# Reading a nanobody interface, one replacement at a time

The target is a polymerase beta nucleotidyltransferase domain-containing protein from uncultured Candidatus Thioglobus sp., possibly just one domain of it.

Target sequence: MRISPEMRQYFKSACQNVEDKAFLFGSRANDSKRGGDIDVFILSNKHYDSDTVRTIRAKFMQKFGWQKLDLINWTFDEKNTFKDLVMDEAIEL

The binder is a nanobody (VHH) of 121 residues.

Starting sequence: QVQLVETGGGSVQAGDSLTLSCAASERIEGLDFMGWYRQVPGKEREPVAALIIVIDSTNYADSVEGRFTISRDNAKNTMYLRMSSLKPEDTAVYYCAAEVLVSPYIFRYYWGQGTQVTVSS

Co-folded model of the target and the binder:
Amino acid sequence: MRISPEMRQYFKSACQNVEDKAFLFGSRANDSKRGGDIDVFILSNKHYDSDTVRTIRAKFMQKFGWQKLDLINWTFDEKNTFKDLVMDEAIEL
Amino acid sequence: QVQLVETGGGSVQAGDSLTLSCAASERIEGLDFMGWYRQVPGKEREPVAALIIVIDSTNYADSVEGRFTISRDNAKNTMYLRMSSLKPEDTAVYYCAAEVLVSPYIFRYYWGQGTQVTVSS
């Protein structure tokens, strides 16, 4: 896993409810890969509204600098082909 | 379709100041971030300065903090980068960029064509 302890803690604290879980996926989840965008998803019981996601992204950029961040929110039970694909490689933060 | 056009690039001496402008062709709905990247040939684009619209804040790269100031004139749909105390290592192509919410989870980037800044020692 190739993100700083500060970034890891940021995404954990950005979860809106105690049961929510944050995951890293993509190139940063694989120690053998270099660089790349930061790819995170948060699982929750209900979808976050878009303003919540936008605020999480905005505060991230304020603290860590403007950079490419893919932040996705899915529900735990949601069926999604892309979600299924990334779950095999994802690392819980 | 939103277009971003940079102006104000040029050649200057170390220690000089320069102001870049980025004009948007129309008001941008759903604007989350707007700012500047720069690129030296053979290297990846790097962020320089950003307006963080959603929380009315800014962020600067460590290498330019204290020397560069980003601002915006909403009435003119124009963003500015005031660069002071320029150094040879600031030599790059500067790109204006905007990140826009286009649907609940999808963000789109708009990029300008770039403007050259050259700083001679």

Numbering runs sequentially along each chain, without an antibody scheme. The target's site includes a helix bearing R54, R57, A58, K59, M61 and Q62, the following loop with W66 and K68, and a strand with L71, I72 and N73. Every structure and binding effect here is computed, and nothing has been measured.

Each candidate carries one or two replacements in the binder and is compared with the parent sequence, the leading design at that point.

## 1. What does L31->I + G35->N do in CDR1?

Computed binding goes down, and the parent sequence stays. L31 only grazes the target's R54, and isoleucine loses even that. N35 brushes the target's M61 and W66, while the binder's F33 and Y37 lose contact with W66. The binder's N59 gains contact with W66 and shifts its backbone hydrogen bond from Q62 to M61. The added bulk at 35 may disturb how the tryptophan sits, but the two replacements cannot be separated.

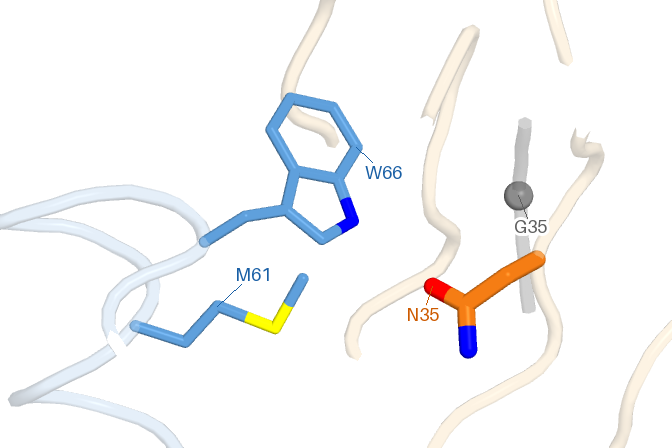
G35->N beside the target's M61 and W66, with the old side chain gray, the new one orange and target residues blue. In every panel, a dashed line is a polar contact in that particular model; only those that persist from model to model count as bonds in the text.

## 2. How does E99->V fare in CDR3?

Computed binding falls sharply, and the candidate is dropped. In the parent sequence, E99 forms a salt bridge with the target's R57 and a hydrogen bond to W66. Valine's hydrocarbon side chain can do neither, which probably explains why no reliable bound arrangement emerges.

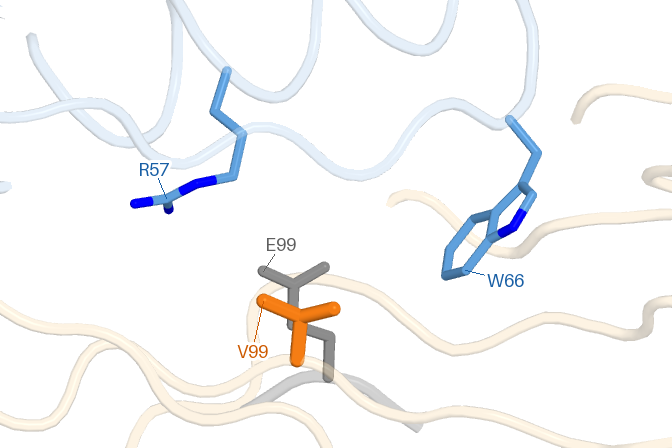
E99->V with the target's R57 and W66.

## 3. What follows from I52->V + Y109->S?

Computed binding goes far down, so neither replacement is kept. I52 in CDR2 rests against the target's A58, M61 and Q62, and Y109 in CDR3 lightly touches W66 and K68. Both side chains shrink, plausibly leaving gaps, and the complex can no longer be modelled with confidence. Either loss could be responsible.

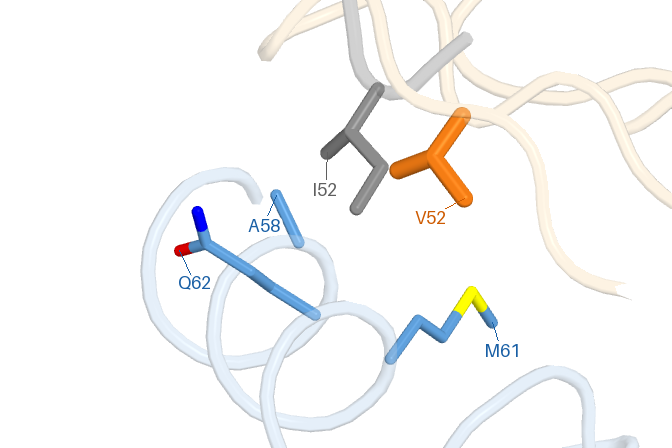
I52->V with the target's A58, M61 and Q62.

## 4. What happens with E99->S?

Again computed binding drops steeply, and the parent sequence stands. Serine can form hydrogen bonds, but it is short and uncharged, and no dependable complex is predicted. Together with valine, it suggests that pairing with the target's R57 and W66 takes glutamate's reach, its charge, or both.

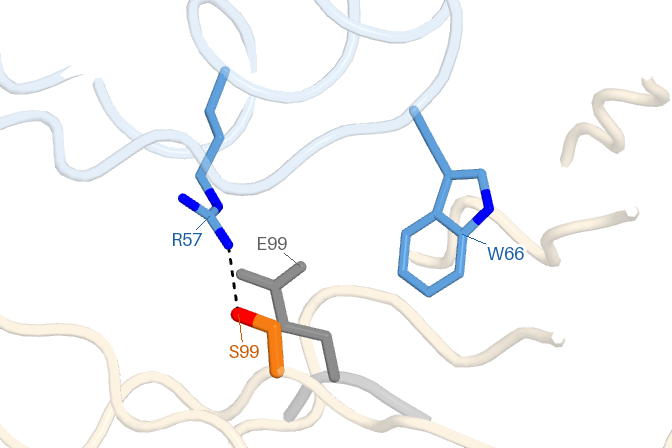
E99->S with the target's R57 and W66.

## 5. What does P104->R do in CDR3?

Computed binding goes up, and this candidate becomes the parent sequence. Proline makes no lasting contact with the target, whereas the long arginine side chain reaches the target's H47, in a loop before the helix. The gain may come from this wider footprint, or from freeing the backbone of proline's constraint.

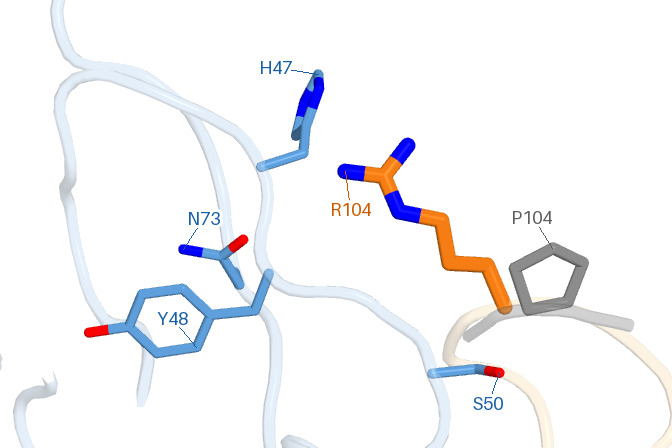
P104->R near the target's H47, Y48, S50 and N73.

## 6. Where does S57->Q + T58->V lead in CDR2?

Computed binding goes down, and the pair is set aside. S57 hydrogen-bonds to the target's Q62, which the longer glutamine only skims. Valine loses T58's faint contact with the same residue. Farther away, the binder's E99 loses its hydrogen bond to W66, and Y105 lets go of N73. The binder may be shifting as a whole, though neither replacement is tested alone.

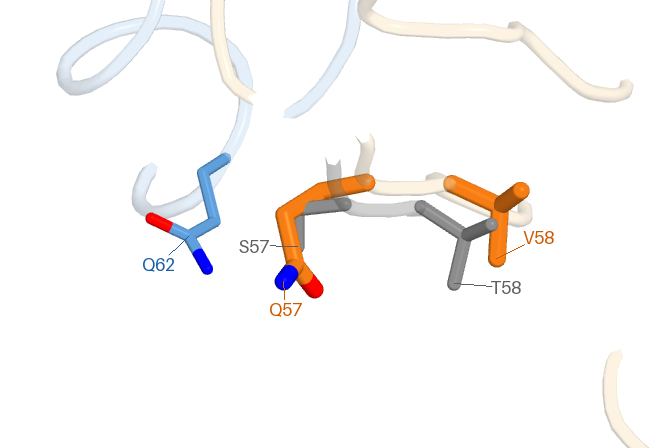
S57->Q + T58->V with the target's Q62.

## 7. What is the effect of L101->I?

Computed binding holds about level, and the parent sequence keeps its leucine. Both side chains lie against the target's R54 from CDR3. Arginine's hydrocarbon stem can support a nonpolar neighbor, and this contact appears indifferent to where that neighbor branches.

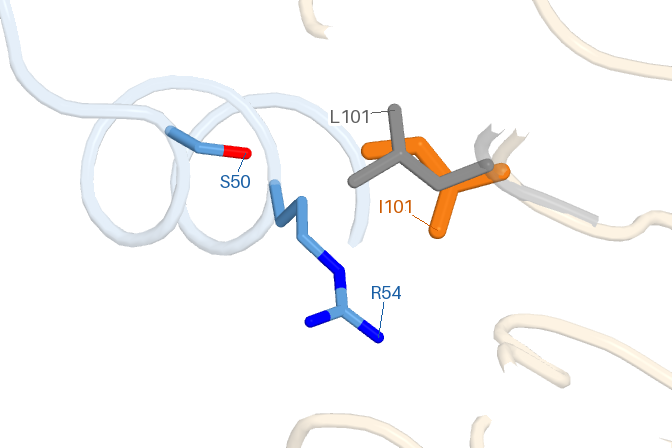
L101->I with the target's S50 and R54.

## 8. How does Y105->G play out?

Computed binding declines, so tyrosine stays. From CDR3, Y105 lies against the target's I72 and N73 and hydrogen-bonds to the backbone of N73. Glycine manages only a glancing contact with L71, and the binder's A97 also loses touch with W66. Removing the side chain apparently costs the loop its hold on the strand.

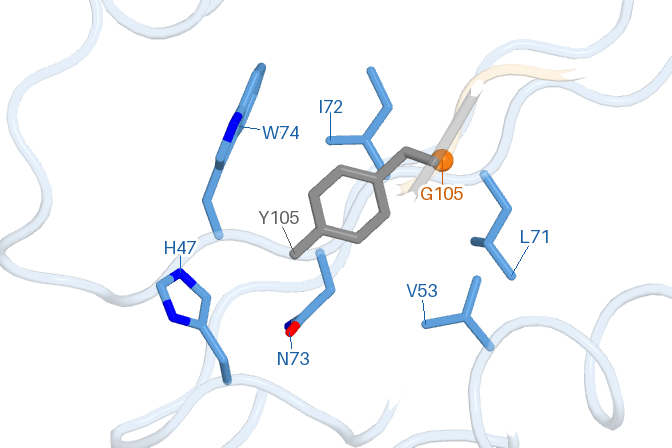
Y105->G near the target's H47, V53, L71, I72, N73 and W74.

## 9. What comes of D32->S in CDR1?

Computed binding plunges, and the replacement is discarded. D32 forms a salt bridge with the target's R54. Neutral serine cannot supply that charge, and the binder finds no convincing position on the target. Like E99, this acid seems to anchor the binder to an arginine on the helix.

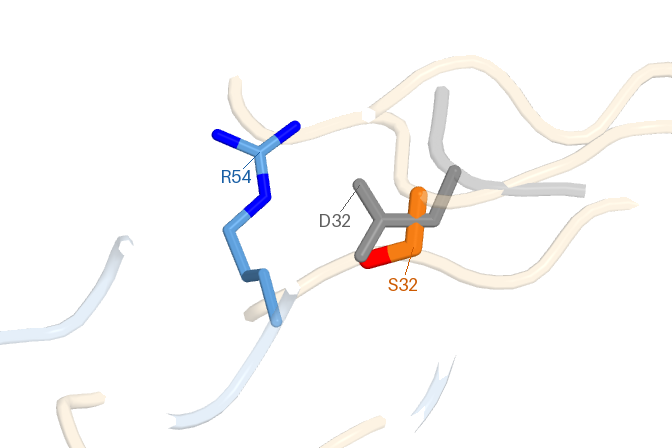
D32->S with the target's R54.

## 10. What does G35->L + S57->H bring?

Computed binding goes down by a wide margin, leaving the parent sequence in place. Leucine presses against the target's W66, which glycine hardly reaches, and histidine contacts Q62 without serine's hydrogen bond. The binder's L31 and D32 gain contacts with R54, but its I55 loses K59, A97 loses W66, and N59 loses its hydrogen bond to the Q62 backbone. Crowding at either position could explain why the new contacts do not pay.

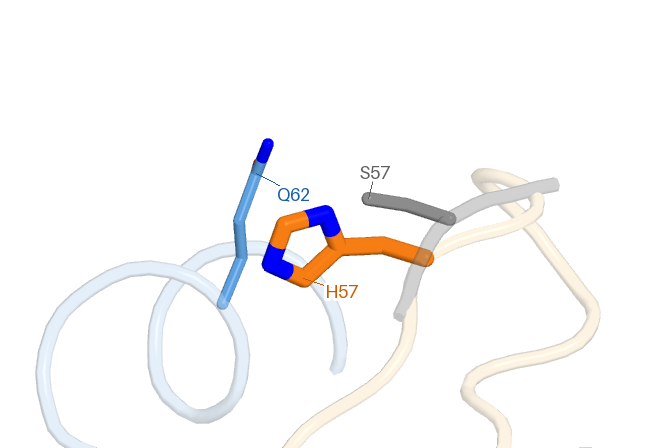
S57->H with the target's Q62.

## 11. How does the interface respond to I55->F?

Computed binding decreases, and isoleucine is retained. Both side chains touch the target's A58, K59 and Q62 from CDR2, so the differences lie elsewhere. The binder's N59 leaves the Q62 backbone for G65 and the W66 backbone, and L101 picks up S50. Meanwhile V54 loses the target's R54, and E99 its hydrogen bond to W66. The larger ring probably nudges the binder out of its earlier fit.

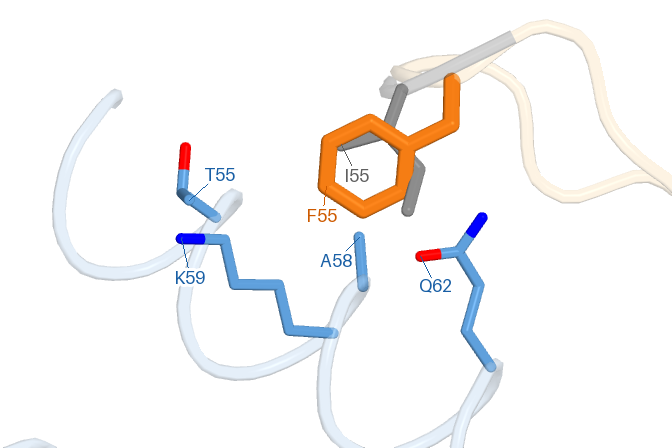
I55->F with the target's T55, A58, K59 and Q62.

## 12. What happens with S57->R?

A large fall in computed binding rules this candidate out. Arginine lies against the target's Q62 but loses serine's hydrogen bond, and a new one from the binder's R104 to the N73 backbone does not compensate. Glutamine and histidine accompanied losses too, and this single replacement suggests that position 57 has little room. Positive charge near an already basic helix may add to the cost.

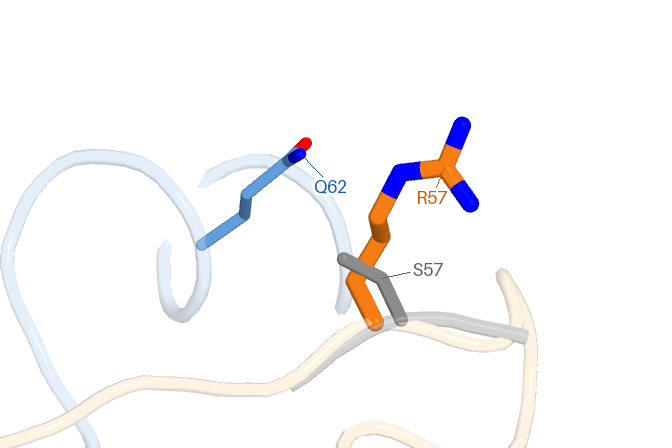
S57->R with the target's Q62.

## 13. What does G30->W + L31->T do in CDR1?

Computed binding is essentially unchanged, and the parent sequence continues. G30 and L31 each just brush the target's R54, and neither new residue makes a persistent contact. Even tryptophan is accommodated, presumably because this stretch lies at the edge of the interface.

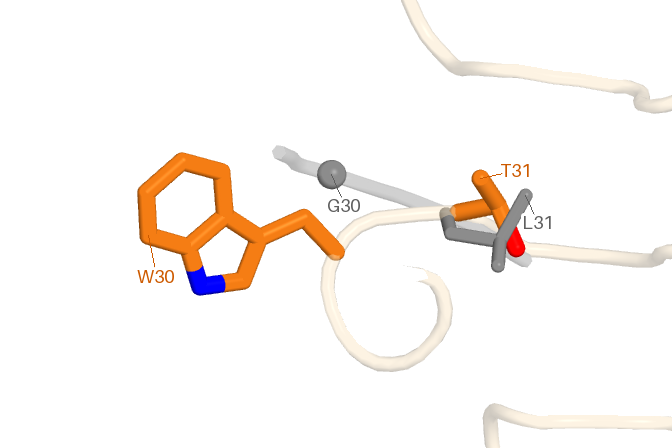
G30->W + L31->T, with no target residue close enough to be drawn.

## 14. How does F107->Y fare in CDR3?

Computed binding rises, making this the new parent sequence. Phenylalanine already rests against the target's R57. Tyrosine keeps that contact and adds a hydrogen bond to the arginine, the likely source of the gain. The binder's E99 also settles against W66, while R104 loses its contact with H47.

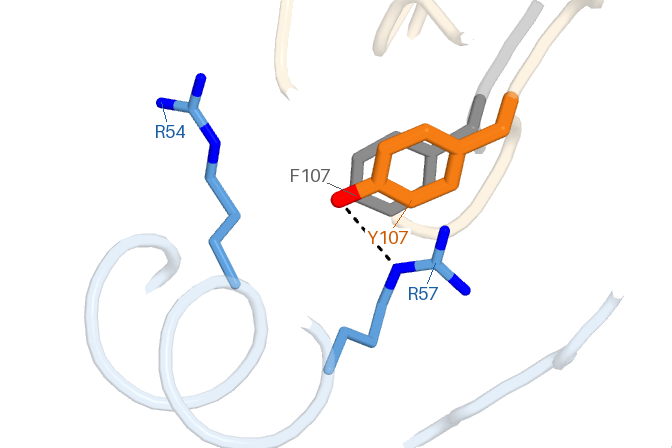
F107->Y with the target's R54 and R57.

## 15. What follows from F33->N + Y109->W?

Computed binding goes up, and both replacements enter the parent sequence. In CDR1, F33 touches the target's R57, A58, M61 and W66, whereas asparagine keeps only W66. In CDR3, Y109 lies against K68, and tryptophan's broader ring covers both K68 and W66. That added cover may help, or the smaller residue at 33 may relieve crowding. With no candidate separating them, the credit belongs to the pair.

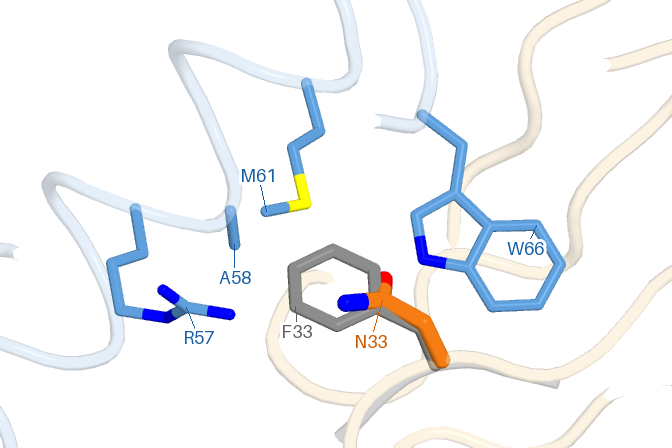
F33->N with the target's R57, A58, M61 and W66.

## 16. What is the effect of A50->M in CDR2?

Computed binding goes down steeply, so alanine remains. Methionine still touches the target's W66, but the binder's N33 and A97 lose contact with it, and framework residue Y37 loses its hydrogen bond to the W66 backbone. Alanine's small size seems to leave the space that the tryptophan needs to nest among these residues.

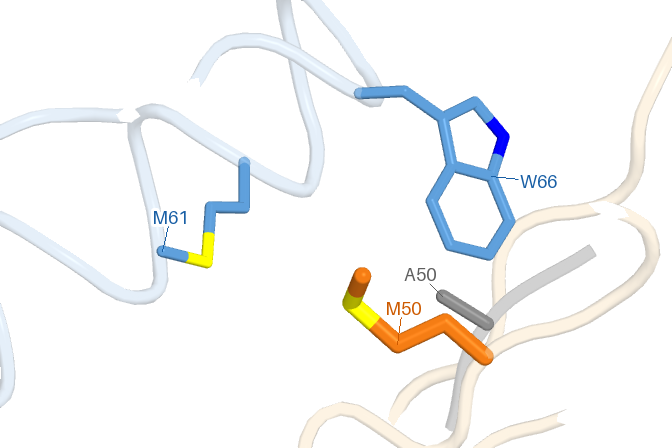
A50->M with the target's M61 and W66.

## 17. Where does S57->T lead?

Computed binding hardly moves, and the parent sequence keeps serine. Threonine stays against the target's Q62 but lacks serine's hydrogen bond. Since losing that bond costs so little here, bulk is the likelier problem with the larger side chains tried at this position.

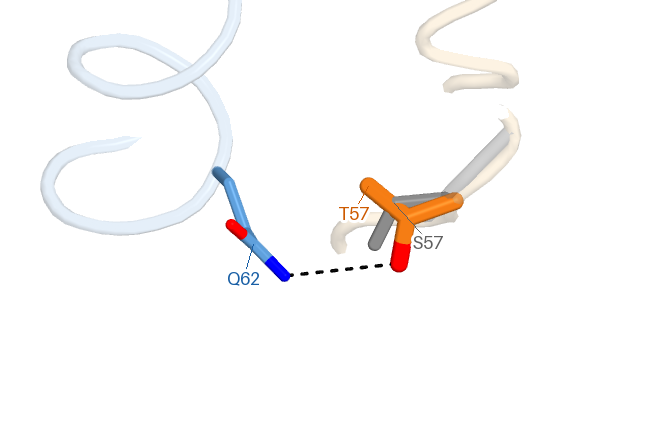
S57->T with the target's Q62.

## 18. What does Y107->F do?

Computed binding goes down, and the reversal is not adopted. The ring still contacts the target's R57, but the hydrogen bond disappears with the hydroxyl. The binder's R104 regains H47 without making up the difference. The exchange now favors tyrosine in both directions, which supports a role for that hydrogen bond.

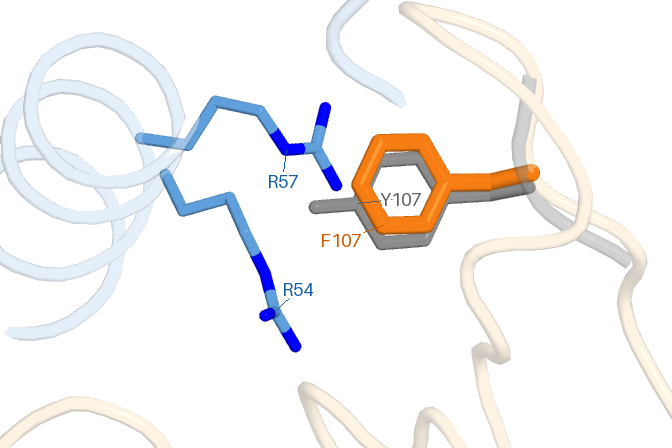
Y107->F with the target's R54 and R57.

## 19. What comes of Y105->G + Y107->F?

Computed binding is lower, and the parent sequence is unchanged. Y105 touches the target's V53, I72 and N73 and hydrogen-bonds to the N73 backbone, while glycine holds on to none of them. F107 keeps its contact with R57 but has no hydrogen bond to it. Each replacement also lowers computed binding alone, so both probably contribute.

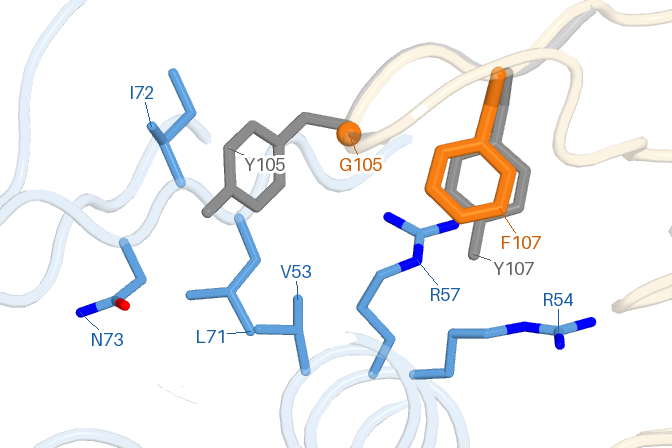
Y105->G + Y107->F with the target's V53, R54, R57, L71, I72 and N73.

## What does this target want from a binder?

The best design is candidate 15, which carries F33->N + P104->R + F107->Y + Y109->W. Its computed binding is far above that of the starting design, and its interface is predicted with confidence.

Final sequence: QVQLVETGGGSVQAGDSLTLSCAASERIEGLDNMGWYRQVPGKEREPVAALIIVIDSTNYADSVEGRFTISRDNAKNTMYLRMSSLKPEDTAVYYCAAEVLVSRYIYRWYWGQGTQVTVSS

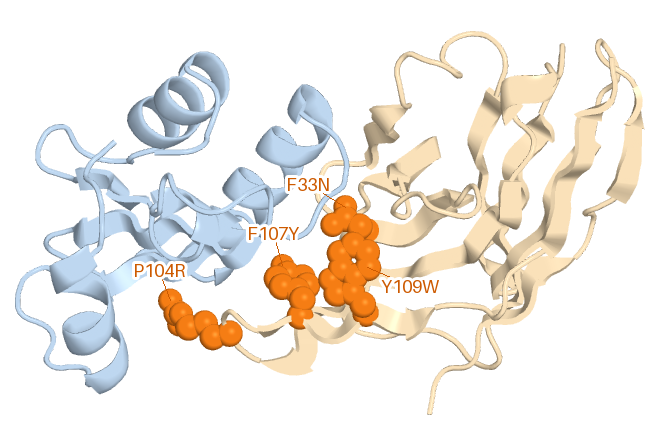
The final complex, with the target pale blue, the binder pale orange and the side chains that differ from the start as orange spheres.

The predictions favor acidic partners for the helix arginines: the binder's D32 for the target's R54, and E99 for R57 and W66. At 107 they favor tyrosine, which offers R57 both a ring and a hydrogen bond. Leucine and isoleucine serve about equally at 101.

Around the target's W66, the favored arrangement has small residues at binder positions 35, 50 and 97, alongside Y37 and the jointly introduced N33 and W109. Along the helix, it keeps the aliphatic I52, V54 and I55, with serine or threonine at 57 and N59 hydrogen-bonding to the backbone of M61 and Q62. In CDR3, Y105 holds the target's strand, and arginine is preferred to proline at 104, where it ends up hydrogen-bonding to the backbone of the target's Y48.

The predictions argue against neutralizing either acid, stripping the side chain from 105 or the hydroxyl from 107, and shrinking 52 and 109 together. They also disfavor bulky residues at 50, 55 and 57, and possibly at 35, where a side chain can touch the target itself while its neighbors lose their hold.